Engineer: The target is a bacterial CBS domain-containing protein: MEPIRTVDAIMTRQVVTVGMDDTLNTVNAIFHAVKFHHLLVVNEENLLVGVVSDRDVLKAISPYVGTLSETIRDQATLAKRVHQIMSRRLIVVGKDTPIHKAAQLLLDHQVSCLPVTTPELAIEGILTWKDLVKYFVSRNSTVEQSSGQEVQVGDRASSYSGTHQGTNTCSESHG

The starting nanobody, numbered sequentially along its chain, is: EVQLVESGGGLVQAGGSLRLSCVASGITISDDALAWYRQPPGNERDWVATIAGEITQYADSVKGRFTVSRDNAKNTLYLQMNSLEPEDTATYYCWDLVNSIWGQGTLVTVSS

In silico complex, binder last:
């Protein structure tokens, strides 16, 4: 009997977080250094309390920051704290959530990733569309054995295994 | 001045129901991750329930009997407790995870 696979089996474990009291200066610097567009926000007990996007930061800081026109007032916008702008509406799953249920939540809520947490909201990982695609591609190899259909993804997939670098985002669903 | 105030505790017979309220003043708790904890007499605080966004989570010992909810217009967190058992006897605390503040607690006593 084939066991039902859960989020734990496929999730990305290395997650980048920021604190509620971090400044937007710090968060902006993180977004410039990484390729993902959302950060998970934790409280002092390291529990998930929010999500912040690079767009949230851009809306909150002056567009003149880092330009020749920058004033002291523009610089002060970087002193705002993450909790002042973060989204508090969370869609999360647990590590024991069946993969198909987690995939349905991504579709139903139109989000590109889900934080994976304990019931107390301690972060255990993140589940992205990329994680799901990798999983479904691996299951599709059983169908290829039976049908003989060849999908060219195999040429690229040989190079991609194990590339989890903590660069996952909740908005990586671009065209 | 920032505070959370629990109410609705009291003495109830086993099998009974209570609804606890936690009203915030001096802050807005709308959309915050919020939790209920309880401290049985002589014991540590135990997690009971969490509400964050549209999700709710419950300790196994209360799942199916307790329901956490909130009313953002009233700045209030609720805990509906049904089918109460003597083991549910505790002081119940609300906690705003975002602002890191606890209420003063409300005592629930369940008699056999």
């Amino acid at each position: 009997m084939e066991p039902i696979r859960t989020v734990d089996a496929i999730m990305t474990r290395q997650v980048v977080t920021v604190g509620m009291d971090d400044t937007l200066n710090t968060v902006n610097a993180i977004f410039h250094a990484v390729k993902f567009h959302h950060l998970l926000v934790v409280n002092e007990e390291n529990l998930l309390v929010g999500v912040v996007s690079d767009r949230d930061v851009l809306k909150a800081i002056s567009p003149y920051v880092g330009t020749l026109s920058e004033t002291i007032r523009d610089q002060a916008t970087l002193a705002k704290r993450v909790h002042q702008i973060m989204s508090r509406r969370l869609i999360v799953v647990g590590k024991d959530t069946p993969i198909h249920k987690a995939a349905q939540l991504l579709l139903d809520h139109q989000v590109s990733c889900l934080p994976v947490t304990t019931p107390e909201l301690a972060i255990e990982g993140i589940l992205t569309w990329k994680d799901l695609v990798k999983y479904f591609v691996s299951r599709n190899s059983t169908v290829e054995q039976s049908s003989g259909q060849e999908v060219q993804v195999g040429d690229r997939a040989s190079s991609y295994s194990g590339t989890h670098q903590g660069t996952n985002t909740c908005s990586e669903s671009h065209g | 001045e920032v505070q959370l105030v629990e109410s609705g505790g009291g003495l109830v017979q086993a099998g009974g129901s209570l609804r606890l309220s936690c009203v915030a003043s001096g802050i807005t708790i709308s959309d915050d991750a919020l939790a209920w904890y309880r401290q049985p007499p002589g014991n540590e605080r135990d997690w009971v329930a969490t509400i964050a966004g549209e999700i709710t989570q419950y300790a196994d010992s209360v799942k199916g009997r307790f329901t956490v909810s909130r009313d953002n217009a009233k700045n209030t967190l609720y805990l509906q407790m049904n089918s109460l058992e003597p083991e549910d006897t505790a002081t119940y605390y609300c906690w705003d995870l975002v602002n890191s503040i606890w209420g003063q607690g409300t005592l629930v006593t369940v008699s056999s």

Analyst: Every structure and outcome here is a prediction, and none rests on a binding measurement.

Engineer: What does S100->V do in the binder's CDR3?

Analyst: Predicted binding is weaker. S100 only grazes the target's E45, and with valine there is no reliable pose. A greasy side chain may suit that acidic neighbor less than a hydroxyl does, but so faint a contact explains little. The starting design remains our template.

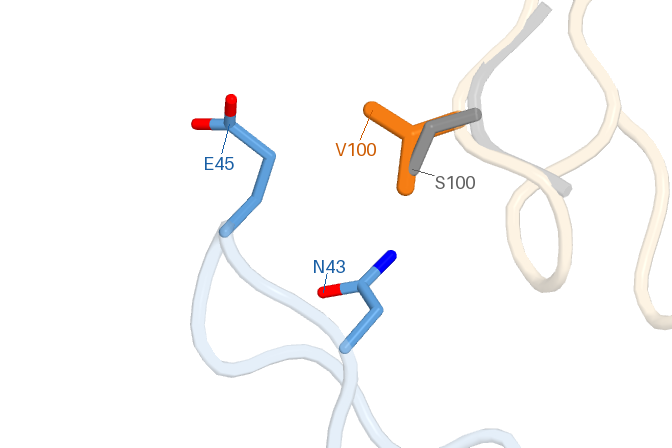
S100->V near target N43 and E45, with the old side chain gray, the new one orange and target residues blue. The close-ups each come from a single predicted structure, whose polar contacts are dashed; the text goes by what most predictions agree on, which may be fewer bonds.

Engineer: And D32->P, in CDR1?

Analyst: That variant ranks far worse. The binder's D32 forms a salt bridge with the target's R88, and the proline version cannot be placed with confidence. Proline removes the charge and restricts the backbone, and either could account for the loss.

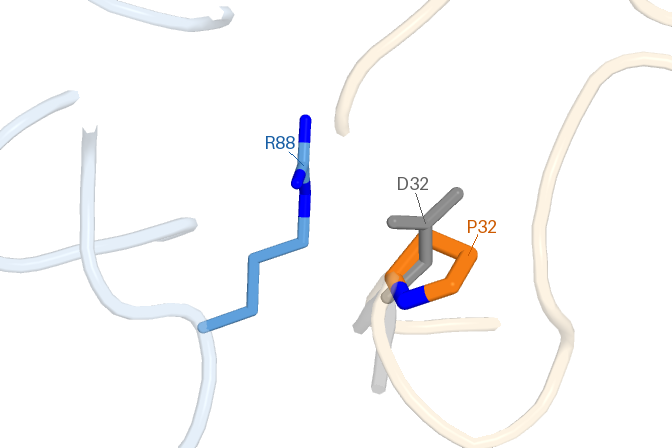
D32->P beside target R88, overlaid on the template's pose.

Engineer: How does I55->V fare in CDR2?

Analyst: Predicted affinity is essentially unchanged. Both side chains rest against the target's V92, so isoleucine's extra carbon seems dispensable. Elsewhere, binder D31 gains a salt bridge to target R89 and binder A52 settles against L121, with no net benefit. The template keeps I55.

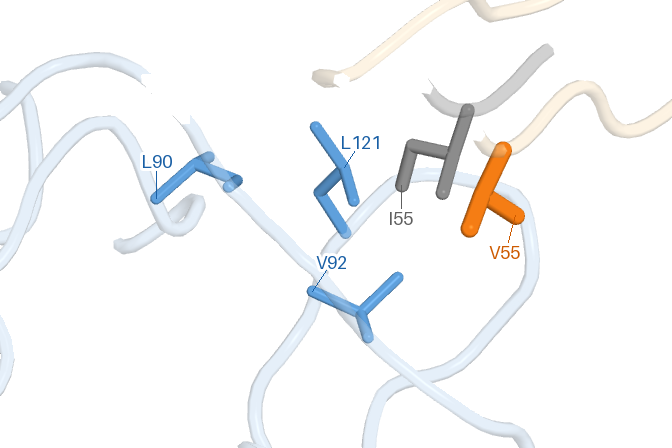
I55->V with target L90, V92 and L121.

Engineer: What about L97->P together with S100->N, both in CDR3?

Analyst: Predicted affinity falls sharply. In the template, L97 lies against the target's L47 and makes a backbone hydrogen bond to N43, while S100 brushes E45. The variant has no dependable pose. Proline lacks a backbone NH and could distort this arrangement, though the two mutations cannot be judged separately.

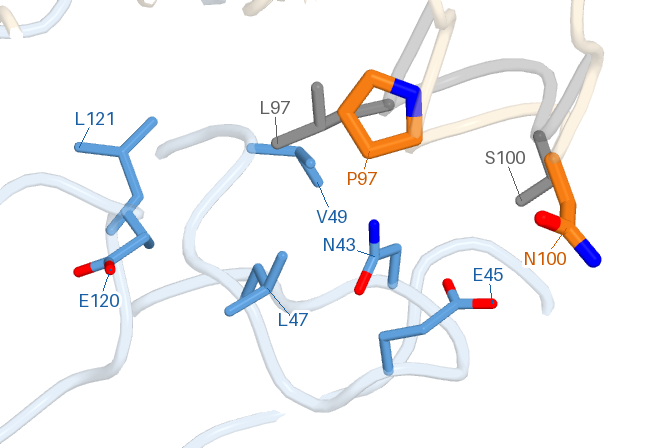
L97->P and S100->N near target N43, E45 and L47, overlaid on the template's pose.

Engineer: Back in CDR1, what happens with A33->N?

Analyst: It ranks worse. A33 sits at the edge of contact with the target's L48 and L121, and no trustworthy pose emerges with asparagine. A larger, polar amide is plausibly a poor fit beside two leucines, which offer no side-chain hydrogen bonds.

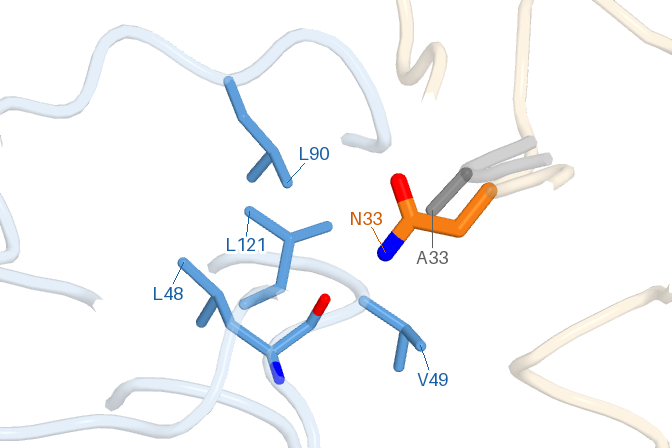
A33->N near target L48 and L121, overlaid on the template's pose.

Engineer: Suppose CDR3 takes W95->Y and L97->F.

Analyst: Predicted binding is much weaker. The binder's W95 covers target E45 and L47, and L97 shares that L47 contact. With both replaced, the binding mode becomes uncertain. The new residues are still largely nonpolar, which suggests that shape matters here, but either could be responsible.

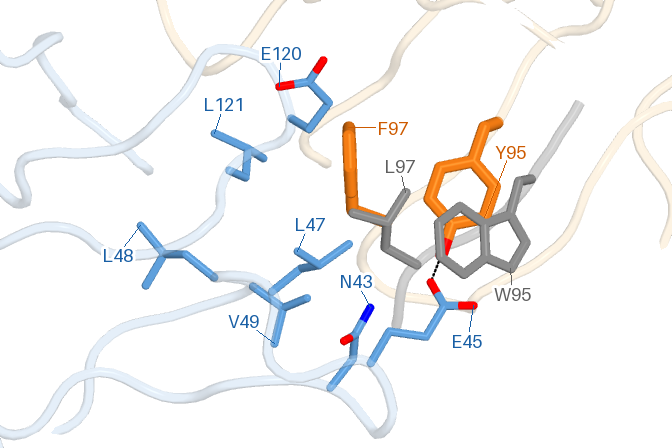
W95->Y and L97->F around target N43, E45 and L47.

Engineer: What is the effect of D31->S in CDR1?

Analyst: It is expected to reduce affinity. D31 leans on the target's R88, and serine leaves the pose unresolved. Although D31 has no salt bridge in the template, its negative charge probably complements the neighboring arginines R88 and R89.

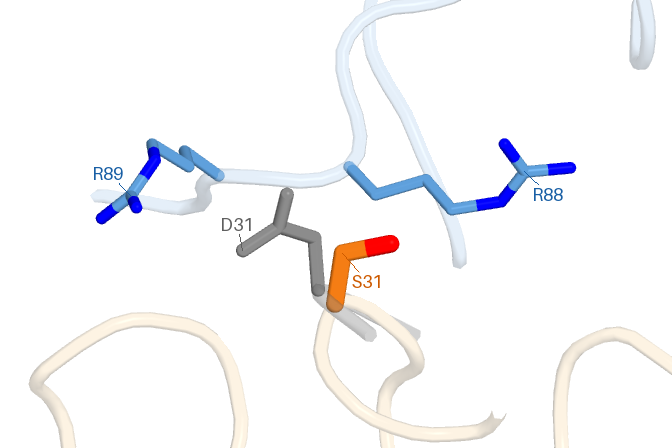
D31->S next to target R88 and R89.

Engineer: And if D32->W in CDR1 is paired with W95->R in CDR3?

Analyst: The pair ranks far worse. It replaces both the acid that bridges to target R88 and the ring that lies over E45 and L47. One might expect arginine to pair with E45, but no convincing pose supports that. Either mutation could drive the drop.

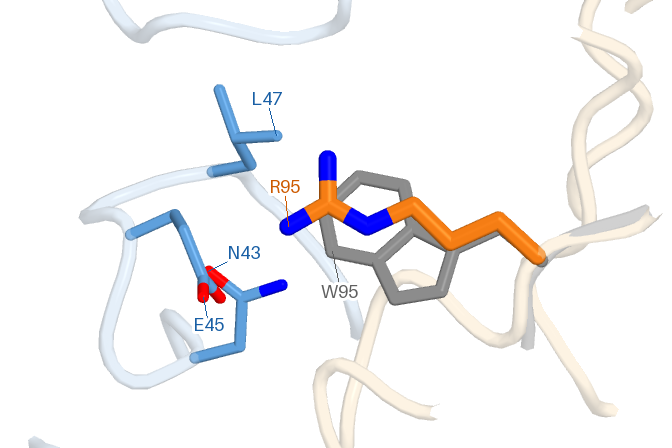
W95->R near target N43, E45 and L47, overlaid on the template's pose.

Engineer: How about D31->S combined with L97->R?

Analyst: Predicted affinity is lower, and the pose is unreliable. The variant gives up the acid beside target R88 and puts a charge where leucine met L47. Since D31->S ranks worse by itself, arginine's share is unclear, but it does not rescue the design.

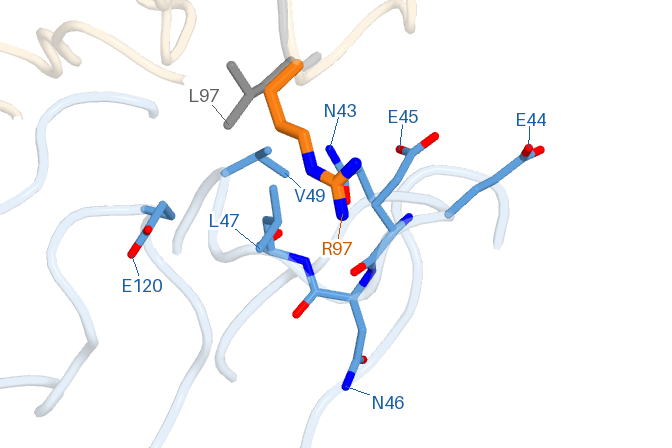
L97->R among target N43, E45, L47 and E120, overlaid on the template's pose.

Engineer: What comes of L97->V with V98->L in CDR3?

Analyst: Predicted binding weakens greatly. In the template, L97 meets target L47, and V98 nestles against M20, V49 and M86. The variant cannot be positioned reliably. Valine may fall short at 97, or leucine may crowd the patch at 98, even though the overall composition is the same.

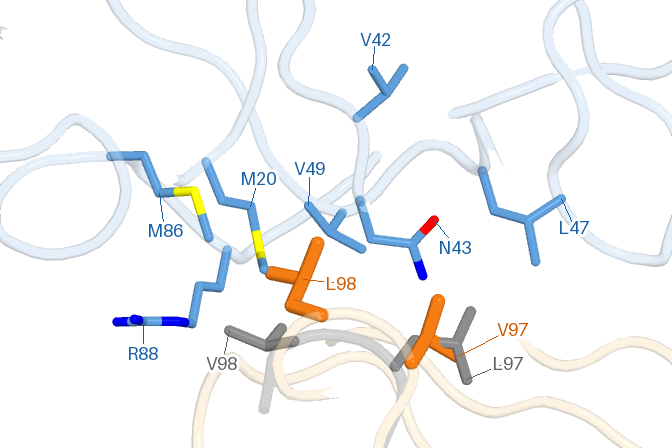
L97->V and V98->L with target M20, L47, V49 and M86, overlaid on the template's pose.

Engineer: What about E54->D in CDR2, along with L97->P?

Analyst: This variant ranks far worse and has no credible pose. E54 only skims the target's L90 and H109, whereas L97 has the N43 hydrogen bond and the L47 contact. Proline is the likelier culprit, as both variants containing it here drop steeply, but neither isolates it.

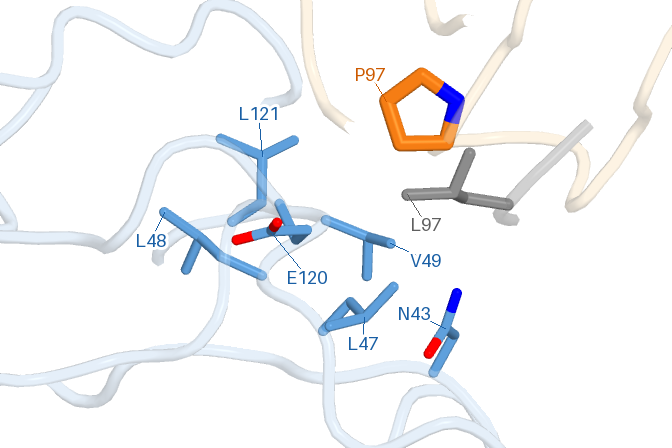
L97->P near target N43 and L47.

Engineer: What does V98->A do on its own?

Analyst: Predicted affinity rises. Valine touches target M20, V49 and M86, while alanine keeps only V49. However, binder A52 and L97 now both reach the target's L121. The smaller residue may let the nanobody seat more comfortably, so a side chain with fewer contacts can be the better fit. This variant becomes the template.

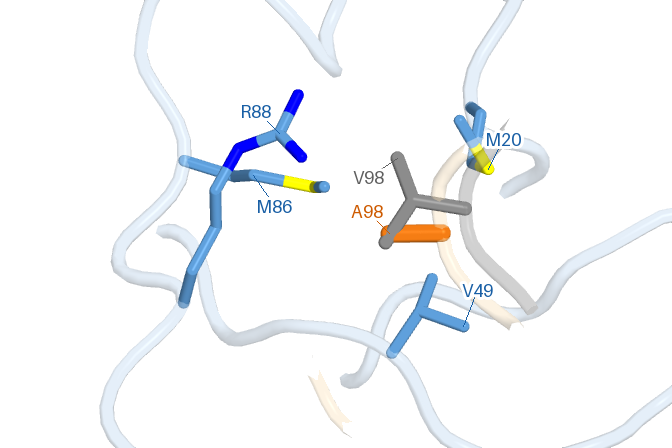
V98->A facing target M20, V49 and M86.

Engineer: From there, how do A33->V and A98->P perform?

Analyst: Together they are expected to reduce affinity greatly. A33 lies just within reach of target L48, L90 and L121, and A98 rests on V49. The variant's placement is uncertain. Both mutations add bulk where room may be scarce, and proline also constrains CDR3, so I cannot single one out. Both alanines stay.

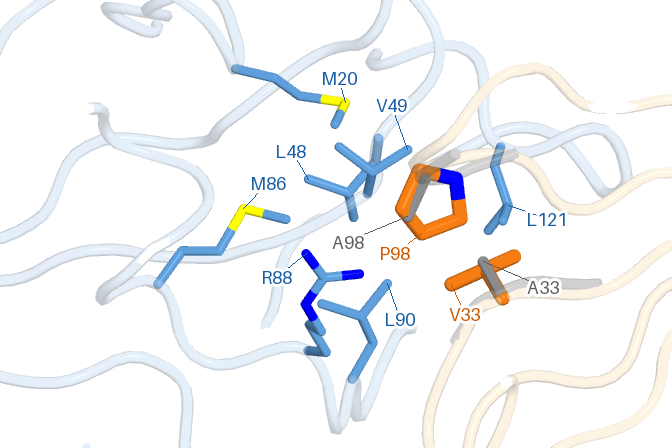
A33->V and A98->P near target L48, V49, L90 and L121, overlaid on the template's pose.

Engineer: And G53->Y with E54->W, in CDR2?

Analyst: Predicted binding is stronger. G53 hardly reaches the target's L90, whereas tyrosine lies against R89 and L90. In this template E54 has a salt bridge to R89. Tryptophan trades it for contact with I91, L105 and H109, plus a hydrogen bond to H109.

Binder D31 now pairs with R89, while A52 and L97 lose their contacts with L121. The rings probably help by covering more nonpolar surface, though their contributions cannot be separated. Both enter the template.

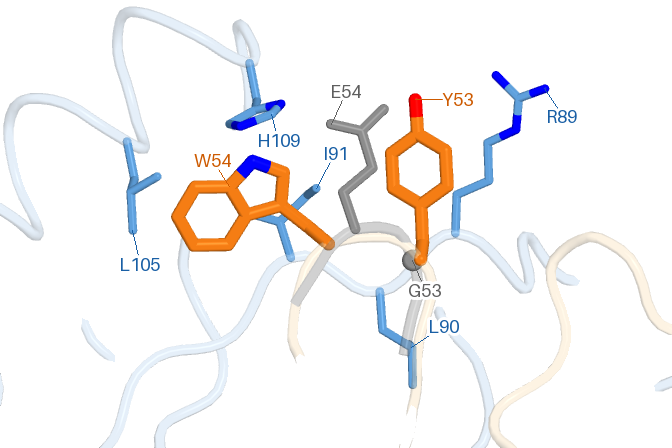
G53->Y and E54->W against target R89, L90, I91, L105 and H109.

Engineer: What does L97->F do by itself on that template?

Analyst: Predicted affinity is far lower. Leucine supplies the L47 contact and the backbone bond to target N43, and phenylalanine yields no reliable pose. This time the mutation is isolated, so being hydrophobic is evidently not enough. The rigid ring may fit poorly and displace the backbone. L97 stays.

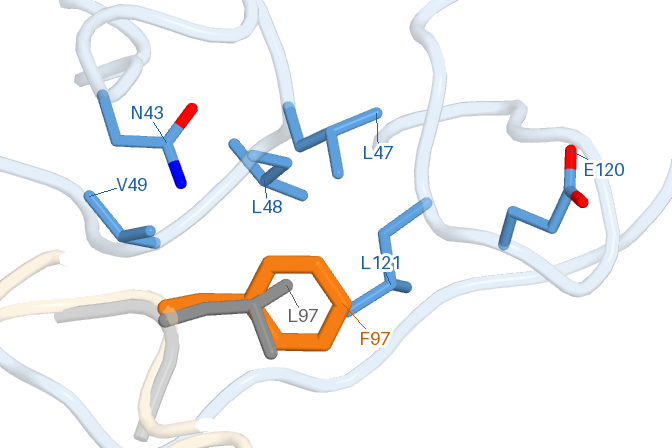
L97->F near target N43, L47 and L121, overlaid on the template's pose.

Engineer: How about Q57->N in CDR2 with N99->D in CDR3?

Analyst: The variant ranks better. Q57 rests on the target's P119, and the shorter asparagine keeps that contact while adding a hydrogen bond to its backbone. Binder T50 loses its own bond to that backbone, so this may be an exchange. N99 only brushes target R88, but aspartate forms a salt bridge with it. That charge pairing is a plausible source of the gain, although neither mutation appears alone. Both are carried forward.

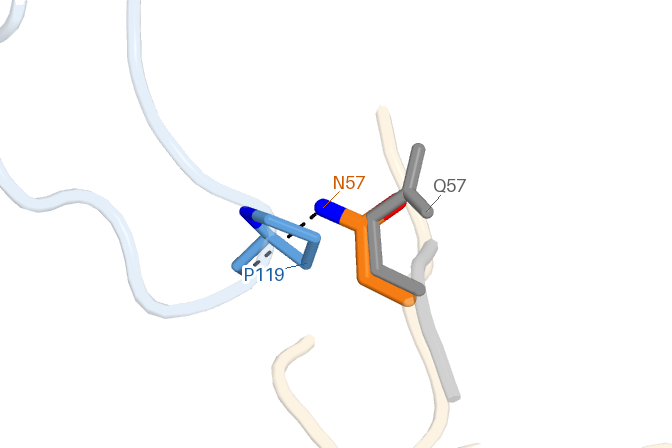
Q57->N beside target P119.

Engineer: Which design comes out best overall?

Analyst: That one, carrying G53->Y, E54->W, Q57->N, V98->A and N99->D. It ranks far better than the start, and its predicted interface is confident.

Its sequence is: EVQLVESGGGLVQAGGSLRLSCVASGITISDDALAWYRQPPGNERDWVATIAYWITNYADSVKGRFTVSRDNAKNTLYLQMNSLEPEDTATYYCWDLADSIWGQGTLVTVSS

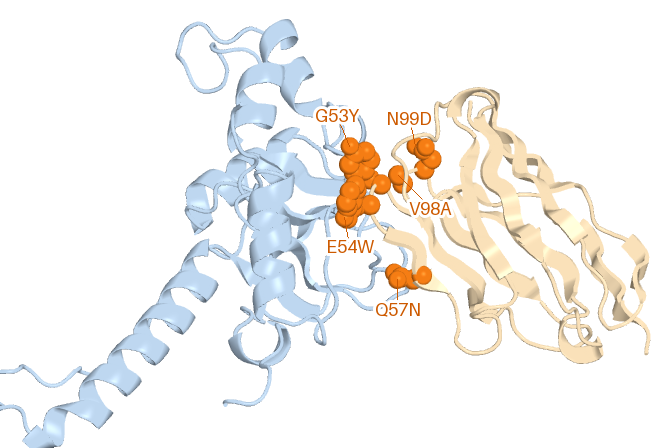
The whole final complex, with the target pale blue, the binder pale orange and side chains that differ from the start as orange spheres.

Engineer: So what does this target want from a binder?

Analyst: The predictions favor acids around the target's two arginines, with binder D32 and D99 pairing with R88, and D31 with R89. They also favor aromatics in CDR2. In the final model, Y53 lies on target R89 and I91, while W54 covers I91 and H109 and hydrogen-bonds to the histidine.

Nearby, isoleucine or valine at binder position 55 suits target V92, and N57 offers a short amide to the backbone of P119. The binder's T50 meets L121, and its framework W47 rests on P119 and E120.

In CDR3, the preference seems to be for exact fit: W95 over target E45 and L47, L97 against L47 with its backbone bond to N43, and a small alanine at 98 against V49.

The single mutations argue against serine at 31, proline at 32, asparagine at 33, phenylalanine at 97 and valine at 100. Replacing W95, putting proline at 97 or 98, or using leucine at 98 also looks unfavorable, though that evidence comes only from paired mutations.